Designing a minibinder for a Flavobacterium lipocalin-like protein

A tyrosine stands out on the strands of this target, a lipocalin-like domain-containing protein from Flavobacterium. Its ring, together with a second tyrosine nearby, meets the first helix of a 90-residue minibinder.

Target sequence: MKTIKSIFTLLAFTTLLSCSKDDNDSRQPTVAELLTSGRWYFESMTTVTLDNCGKNTSIQFYENGNIYTETYSLNGASECVLSQVNSGTYELLSDTQLSTTNGSETNSSLVIVQISETQLIIRDESGSTHNTITFDKTQG

Starting binder: MKVTLELNGKEITLNADGSEQDKFQLKEFLERYLEVDDEEIAKKIVEAAMKVMKEANGKISAEEFIEKLREYAGEEAQEYIDKMEEKMLQ

The predicted pose of the binder on its target:
Amino acid sequence: MKTIKSIFTLLAFTTLLSCSKDDNDSRQPTVAELLTSGRWYFESMTTVTLDNCGKNTSIQFYENGNIYTETYSLNGASECVLSQVNSGTYELLSDTQLSTTNGSETNSSLVIVQISETQLIIRDESGSTHNTITFDKTQG
Amino acid sequence: MKVTLELNGKEITLNADGSEQDKFQLKEFLERYLEVDDEEIAKKIVEAAMKVMKEANGKISAEEFIEKLREYAGEEAQEYIDKMEEKMLQ
């Protein structure tokens, strides 16, 4: 697993998507409701191989526009423990475009490729290498 | 300003400038350990924790963090800090 900076960089990568739009009568959740529906755990990334410990790493989006992340890594006793936390803000620019701000850095090139109650796929298009990150609701 | 908390063999860096974002970060971190349903008590604990972090000299152990948190958070918070200590320090 890359260092703390690598985790933040990976959170800044995205792609594009089409999603099912709301159905006024069916209680179909909006993209915003799905995004904020709970904690999202890392499942896979295209640029970095995740070990089992790193898959405990998570991001949570809040209705007020806040983001909170928790990074897990092995300690000196090879125990998988919380090793970093971070916070920032986000804005849904559309059903498929997400902008995040962490400290003074803003990434407006994040694309929600897929979102459902159980899966979130974000592609970061801000760099020359597009990183696709898959999250699910299951820790580990 | 950044302060490092030693916990479980890791050094967790928290921002301690006192901004609303820093308080949010600290609140979310502490919620792993706090079982408080009173929003005002939770706010007092977060404010006390921010003060502890600001007064740390760049680094603080989990044990010292708890000890100083007790000093600042007020009488109403003590039972919740007891539970937090159990979860943080085993």
């Amino acid at each position: 697993m890359k260092t703390i900076k690598s985790i933040f960089t990976l959170l800044a990568f995205t792609t594009l998507l089409s999603c099912s739009k709301d159905d006024n009568d069916s209680r179909q959740p909006t993209v915003a409701e799905l995004l904020t529906s709970g904690r999202w755990y890392f499942e896979s990334m295209t640029t970095v191989t995740l070990d089992n410990c790193g898959k405990n790493t998570s991001i949570q989006f809040y209705e007020n526009g806040n983001i909170y992340t928790e990074t897990y890594s092995l300690n000196g006793a090879s125990e998988c423990v919380l090793s970093q936390v971070n916070s920032g803000t986000y804005e849904l620019l559309s059903d498929t475009q997400l902008s995040t701000t962490n400290g003074s850095e803003t990434n407006s090139s994040l694309v929600i490729v897929q979102i459902s109650e159980t899966q979130l796929i974000i592609r970061d298009e801000s760099g020359s290498t597009h990183n696709t990150i898959t999250f699910d609701k299951t820790q580990g | 300003m950044k302060v490092t908390l030693e916990l479980n063999g890791k050094e967790i860096t928290l921002n301690a400038d006192g901004s609303e974002q820093d308080k949010f970060q600290l609140k979310e971190f502490l919620e792993r350990y706090l079982e408080v349903d009173d929003e005002e008590i939770a706010k007092k604990i977060v404010e006390a924790a921010m003060k502890v972090m600001k007064e740390a000299n760049g680094k603080i152990s989990a044990e010292e963090f708890i000890e100083k948190l007790r000093e600042y958070a007020g009488e109403e918070a003590q039972e919740y800090i007891d539970k937090m200590e159990e979860k943080m320090l085993q």

All structures and binding outcomes here are computed, not measured. Each round mutates the best binder so far, called the reference, and is compared with it.

At the start, the binder's first helix sets F24 and E28 against those tyrosines, the target's Y68 and Y62, while its R32 reaches the target's E70. The binder's second strand runs beside target residues V81 to V85.

What happens with E11→V, L14→V, E28→K and R32→Y? Predicted binding is greatly reduced, and no reliable pose emerges. In the reference, binder E28 hydrogen-bonds to target Y62, and binder R32 forms a salt bridge with target E70. Reversing one charge and removing the other could disrupt both, though the strand mutations may contribute.

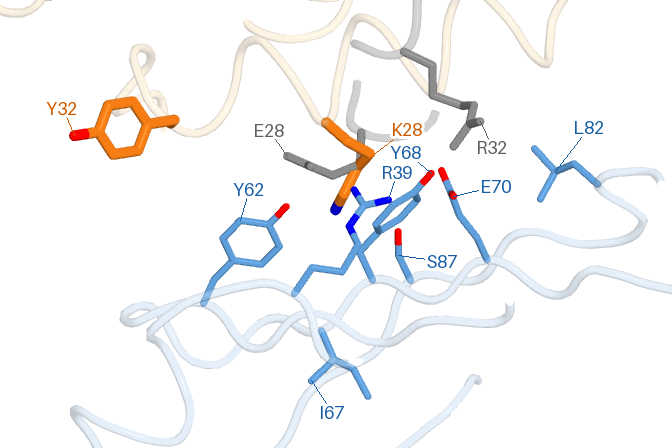
E28→K and R32→Y near target Y62, Y68 and E70, with old side chains gray, new ones orange and target residues blue. Throughout, dashed lines are the polar contacts of just the one model drawn; only those that persist from model to model count as bonds in the text.

How does E28→Q fare alone? Predicted binding is essentially unchanged, so the reference stays. Glutamine, like glutamate, hydrogen-bonds to the target's Y62 and lies against Y62 and Y68. The negative charge therefore seems dispensable when length and hydrogen bonding are preserved.

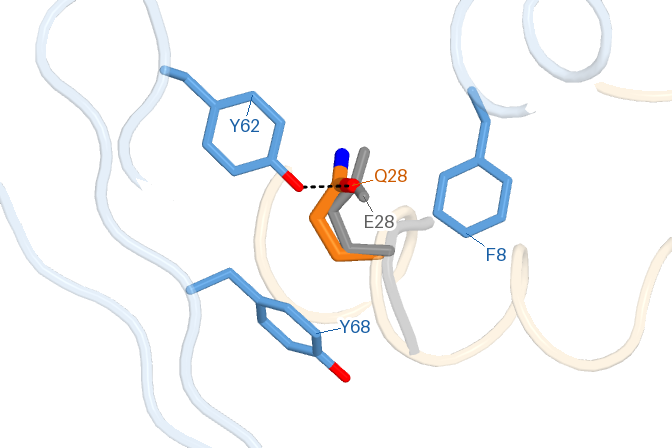
E28→Q beside target Y62 and Y68, with the old binder overlaid on the new pose.

What about K83→E, in the binder's fourth helix? This mutation is predicted to boost binding and enters the reference. Neither side chain makes lasting contact with the target, so the contacts do not explain the gain.

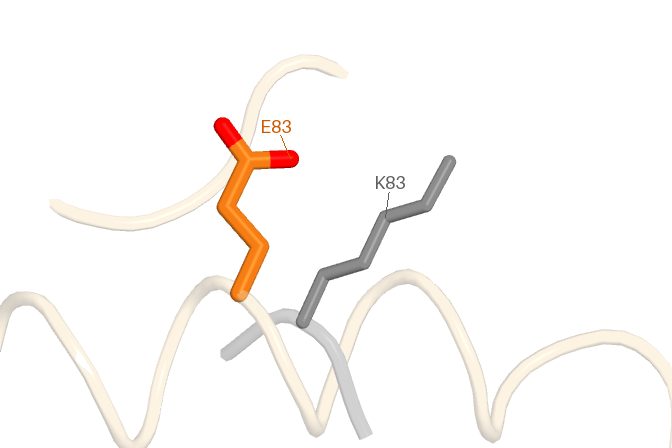
K83→E, with no target residue near enough to draw.

What follows from K10→R, F24→L, E28→G and F29→V? They are predicted to diminish binding sharply, leaving no dependable pose. Binder F24 had nestled among target Y62, N66, I67, Y68 and S87, and binder F29 against target L82. Shrinking both and removing side chain 28 probably hollows out the helix face, but no single mutation can be blamed.

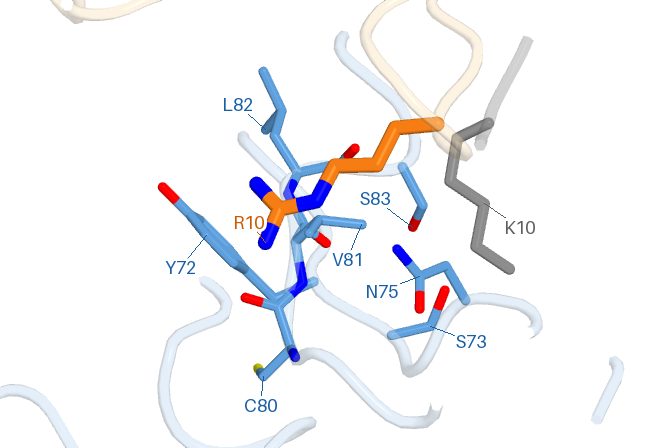
K10→R near target S73, N75 and V81, with the variant overlaid on the earlier pose.

What do L14→V and E28→D do together? Predicted binding falls steeply, and the binder cannot be placed with confidence. Aspartate keeps glutamate's charge but is one carbon shorter, so it may not reach the target's Y62. Binder L14 only grazed target V85, yet its replacement could also matter.

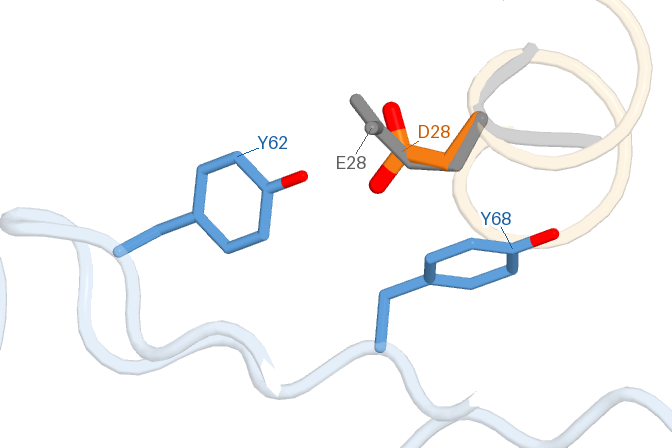
E28→D beside target Y62 and Y68, with the variant overlaid on the earlier pose.

How does the binder respond to F24→I and F29→M? Predicted binding is much reduced, with no trustworthy pose. Both replacements are hydrophobic, but neither offers the flat ring that lay against the target's tyrosines from position 24 or its L82 from position 29.

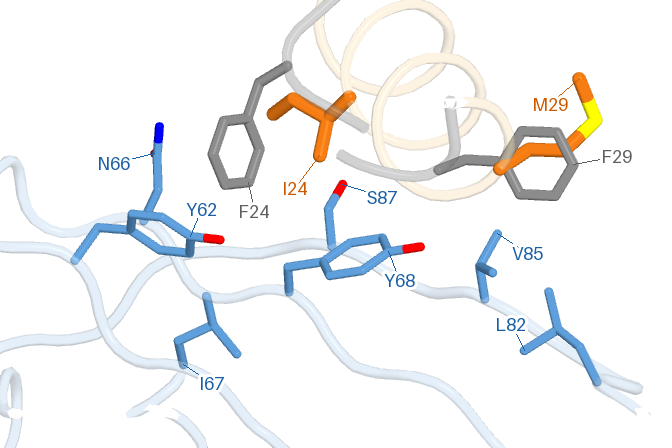
F24→I and F29→M near target Y62, Y68 and L82, with the variant overlaid on the earlier pose.

What comes of N8→K and L14→M? Predicted binding is improved, and both are carried forward. Binder M14 rests on target V85, which leucine only brushed, perhaps because methionine reaches farther. Position 8 leaves the target's N75 and V81, and the binder's G9 backbone bonds to N75 instead. Binder K10 loses its hydrogen bonds to target S73 and L74, while binder I12 meets target Q84 and binder T13 pairs backbones with target S83. Closer strand pairing may explain the gain, which belongs to the two mutations jointly.

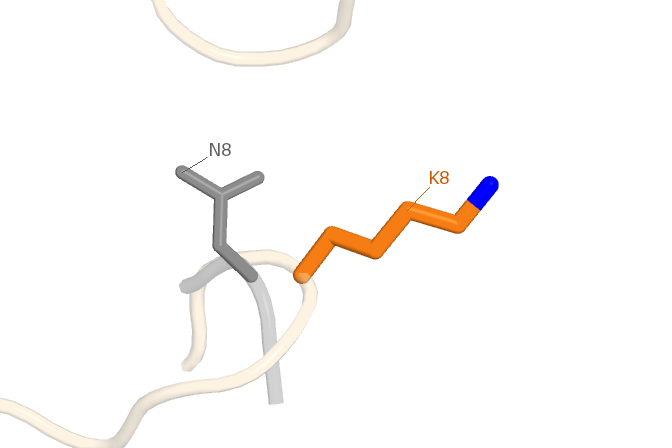
N8→K, with the old binder overlaid on the new pose and no target residue near enough to draw.

And Q21→L, K51→R, M53→L and L89→K? This set is predicted to boost binding and becomes part of the reference. Binder L21 gives up glutamine's side-chain hydrogen bonds to target S87 and G88, but keeps the backbone bond to S87 and extends its contact to T89. Leucine plausibly suits these small residues by covering them. The other three positions have no steady target contact, though indirect effects remain possible.

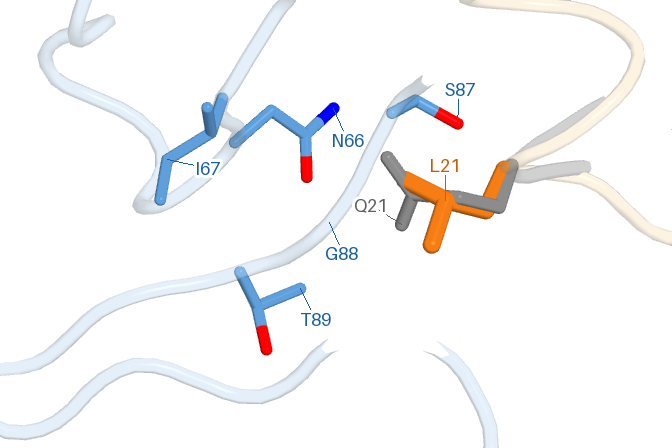
Q21→L beside target S87, G88 and T89.

Where do K2→L, K10→Y, I12→P and E28→D lead? Predicted binding drops heavily, and no convincing pose remains. Binder I12 had leaned on target L82 and Q84, and proline, lacking a backbone NH, could distort that strand. The short aspartate at 28 is another suspect.

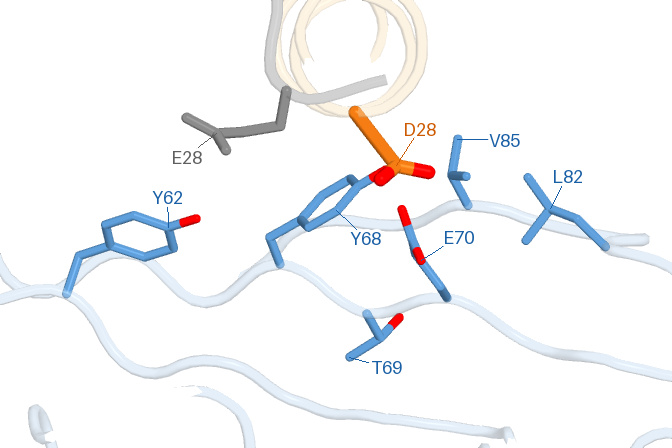
E28→D near target Y62 and Y68, with the variant overlaid on the earlier pose.

What is the effect of K10→I, N15→L, L21→M and E28→P? Predicted binding is greatly reduced, and the binder adopts a different pose. Its positions 10, 15 and 21 all leave the target, including the hydrogen bond from binder N15 to target N86. Proline at 28 touches target Y68 but loses Y62, and may also bend the helix.

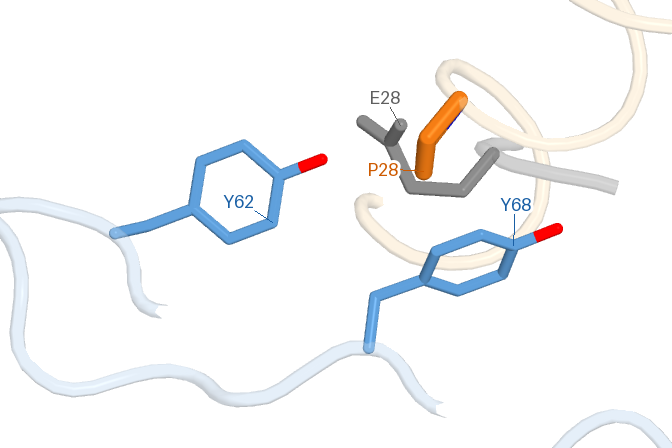
E28→P beside target Y62 and Y68.

How do E11→L and F24→W compare with the reference? They are predicted to diminish binding substantially. Position 11 stays peripheral, and tryptophan keeps phenylalanine's target neighbors while adding I67. Binder Q25 gains hydrogen bonds to target S87, but binder L21 loses its backbone bond there and its contact with target T89, and binder I12 leaves target Q84. The larger ring may nudge the binder out of position, although it is not tested alone.

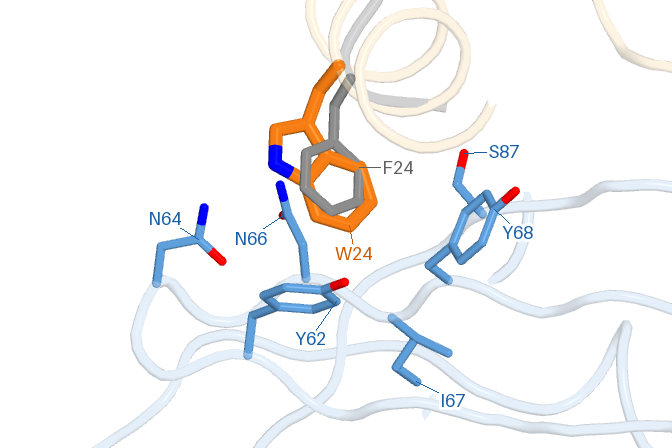
F24→W among target Y62, N66, I67, Y68 and S87.

What do E11→H and E28→F bring? Predicted binding is far weaker, without a credible pose. Binder E11 only skimmed target L82 and S83, so position 28 is the likelier cause: phenylalanine cannot supply the hydrogen bond to target Y62.

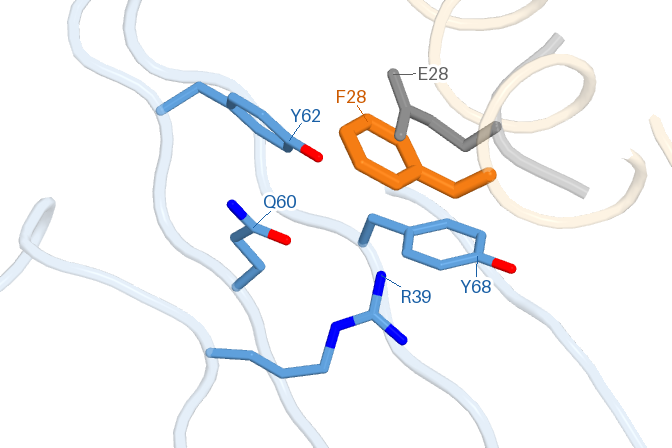
E28→F near target Y62 and Y68.

What results from L21→Y, D22→W, E28→P and F29→M? Predicted binding is strongly reduced, and the pose shifts. Neither new aromatic side chain engages the target. Binder P28 loses target Y62, and binder M29 trades target L82 for Y68 while keeping V85. The binder's G9, K10 and I12 also lose contacts, suggesting that changes in the helix can dislodge the strand.

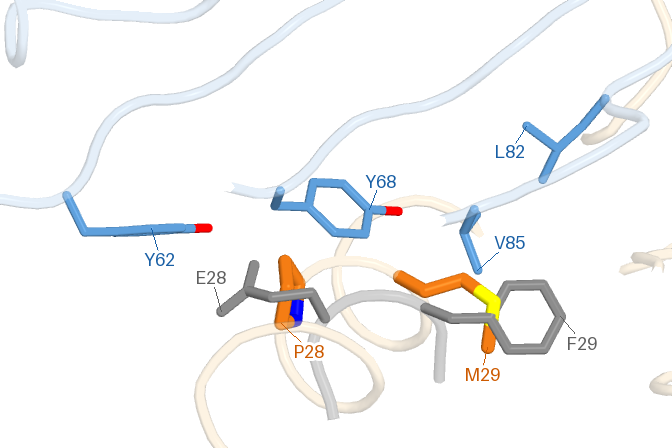
F29→M and E28→P near target Y62, Y68, L82 and V85.

How does the pairing of F24→V and E28→D turn out? It is predicted to diminish binding severely, and no pose is well supported. Both side chains facing the target's Y62 and Y68 become shorter, which probably leaves the rings poorly covered.

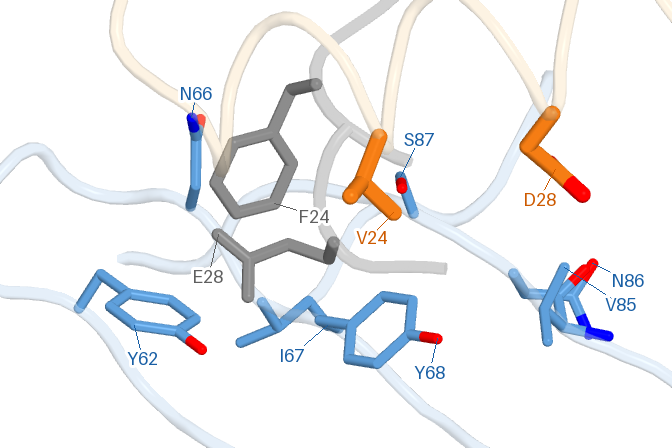
F24→V and E28→D near target Y62, N66, Y68 and S87.

What does F24→I do by itself? Predicted binding is again greatly reduced, with no reliable pose. This mutation alone is thus enough for a large loss. Branched isoleucine apparently cannot replace a flat ring among the target's Y62, N66, Y68 and S87.

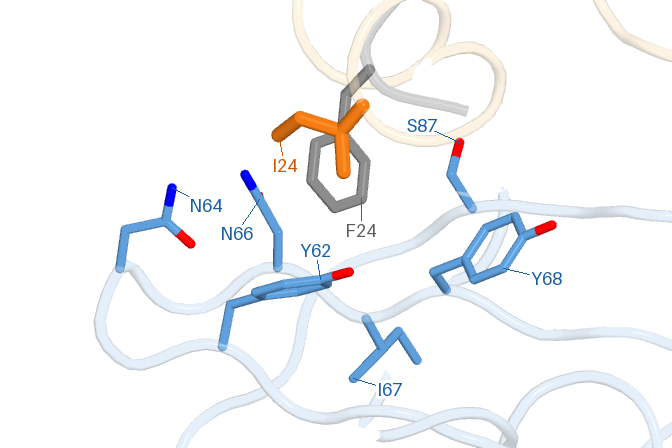
F24→I among target Y62, N66, Y68 and S87.

What about K10→P, E28→R, F29→L and R32→A? Predicted binding declines sharply, and the binder's placement becomes uncertain. Alanine cannot reproduce binder R32's bonds to target E70 and Y72. Arginine at 28 may be repelled by the target's nearby R39, and proline may disturb the strand, so the causes cannot be separated.

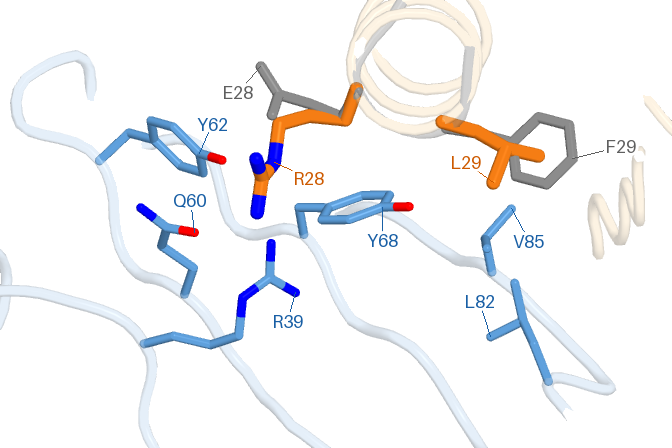
F29→L and E28→R near target R39, Y62, Y68 and L82, with the variant overlaid on the earlier pose.

What happens under K2→Y, L21→Q, Q25→N and F29→Y? Predicted binding is much reduced, and no clear pose is found. Glutamine at 21 served in earlier references, so it is an unlikely sole cause. Shortening binder Q25 may weaken its contact with target V85, N86 and S87, while tyrosine at 29 brings a polar hydroxyl toward the target's nonpolar L82 and V85.

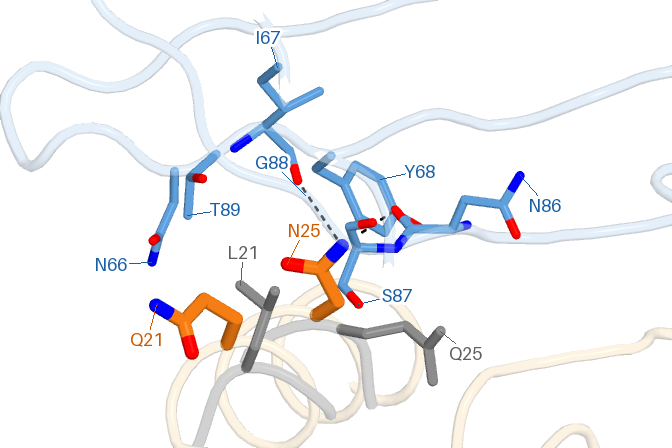
L21→Q and Q25→N near target N86, S87, G88 and T89.

What difference does R32→K make? It is predicted to diminish binding, plainly but not drastically. Lysine keeps the salt bridge to target E70 and the contact with L82, but loses the hydrogen bond to Y72 and sits near the target's positive R39. Binder F24 also slips off target S87. Arginine's longer, forked tip seems better able to serve both polar partners.

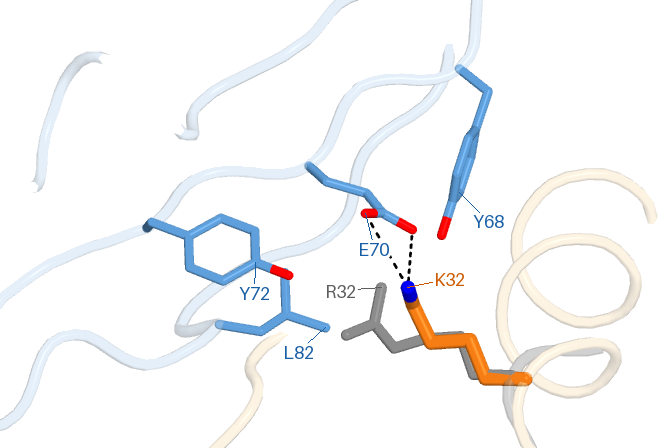
R32→K near target E70, Y72 and L82.

How do K2→E, L21→Q, Q25→M and E28→F fare? Predicted binding is greatly reduced, in a shifted pose. Binder Q21 gains a hydrogen bond to target N102 but leaves G88 and T89, and binder M25 loses target S87. Binder F28 touches both target tyrosines without hydrogen-bonding to Y62, and the binder's G9, K10 and I12 lose contacts. The new interactions apparently do not make up for those lost.

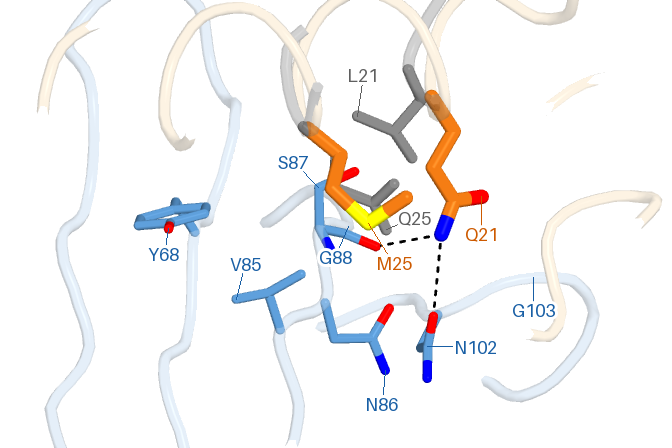
L21→Q and Q25→M near target V85, N86, S87 and N102.

The best design overall is the reference from round 8, carrying N8→K, L14→M, Q21→L, K51→R, M53→L, K83→E and L89→K. Its predicted binding is greatly improved over the start, and its interface is modelled with confidence.

Final binder: MKVTLELKGKEITMNADGSELDKFQLKEFLERYLEVDDEEIAKKIVEAAMRVLKEANGKISAEEFIEKLREYAGEEAQEYIDEMEEKMKQ

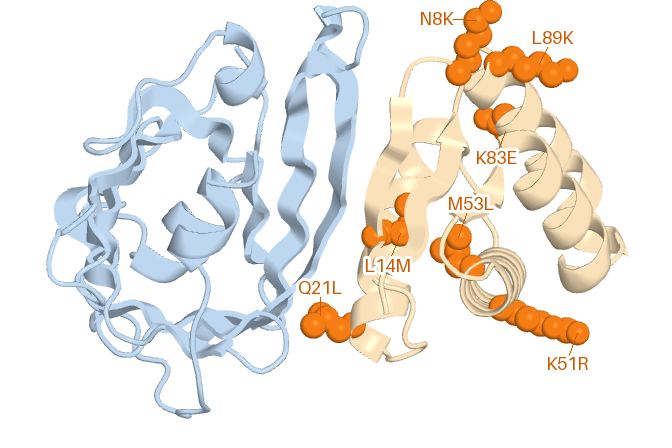
The final complex, with the target pale blue, the binder pale orange and side chains that differ from the start as orange spheres.

The predictions favor a binder whose helix covers the target's Y62 and Y68 while a strand pairs with the backbone of its S83 and V85. Single mutations give the firmest guidance: phenylalanine over isoleucine at binder position 24, either glutamate or glutamine at 28 to hydrogen-bond with target Y62, and arginine over lysine at 32 to engage target E70 and Y72.

Evidence from combined mutations is softer. It favors binder M14 against target V85, binder L21 across target S87 to T89, and keeping binder I12, Q25 and F29 along the target's L82 to S87 stretch. The predictions discourage proline in the contacting strand or helix, smaller or bulkier replacements for F24, and short, positive or purely hydrophobic side chains at 28.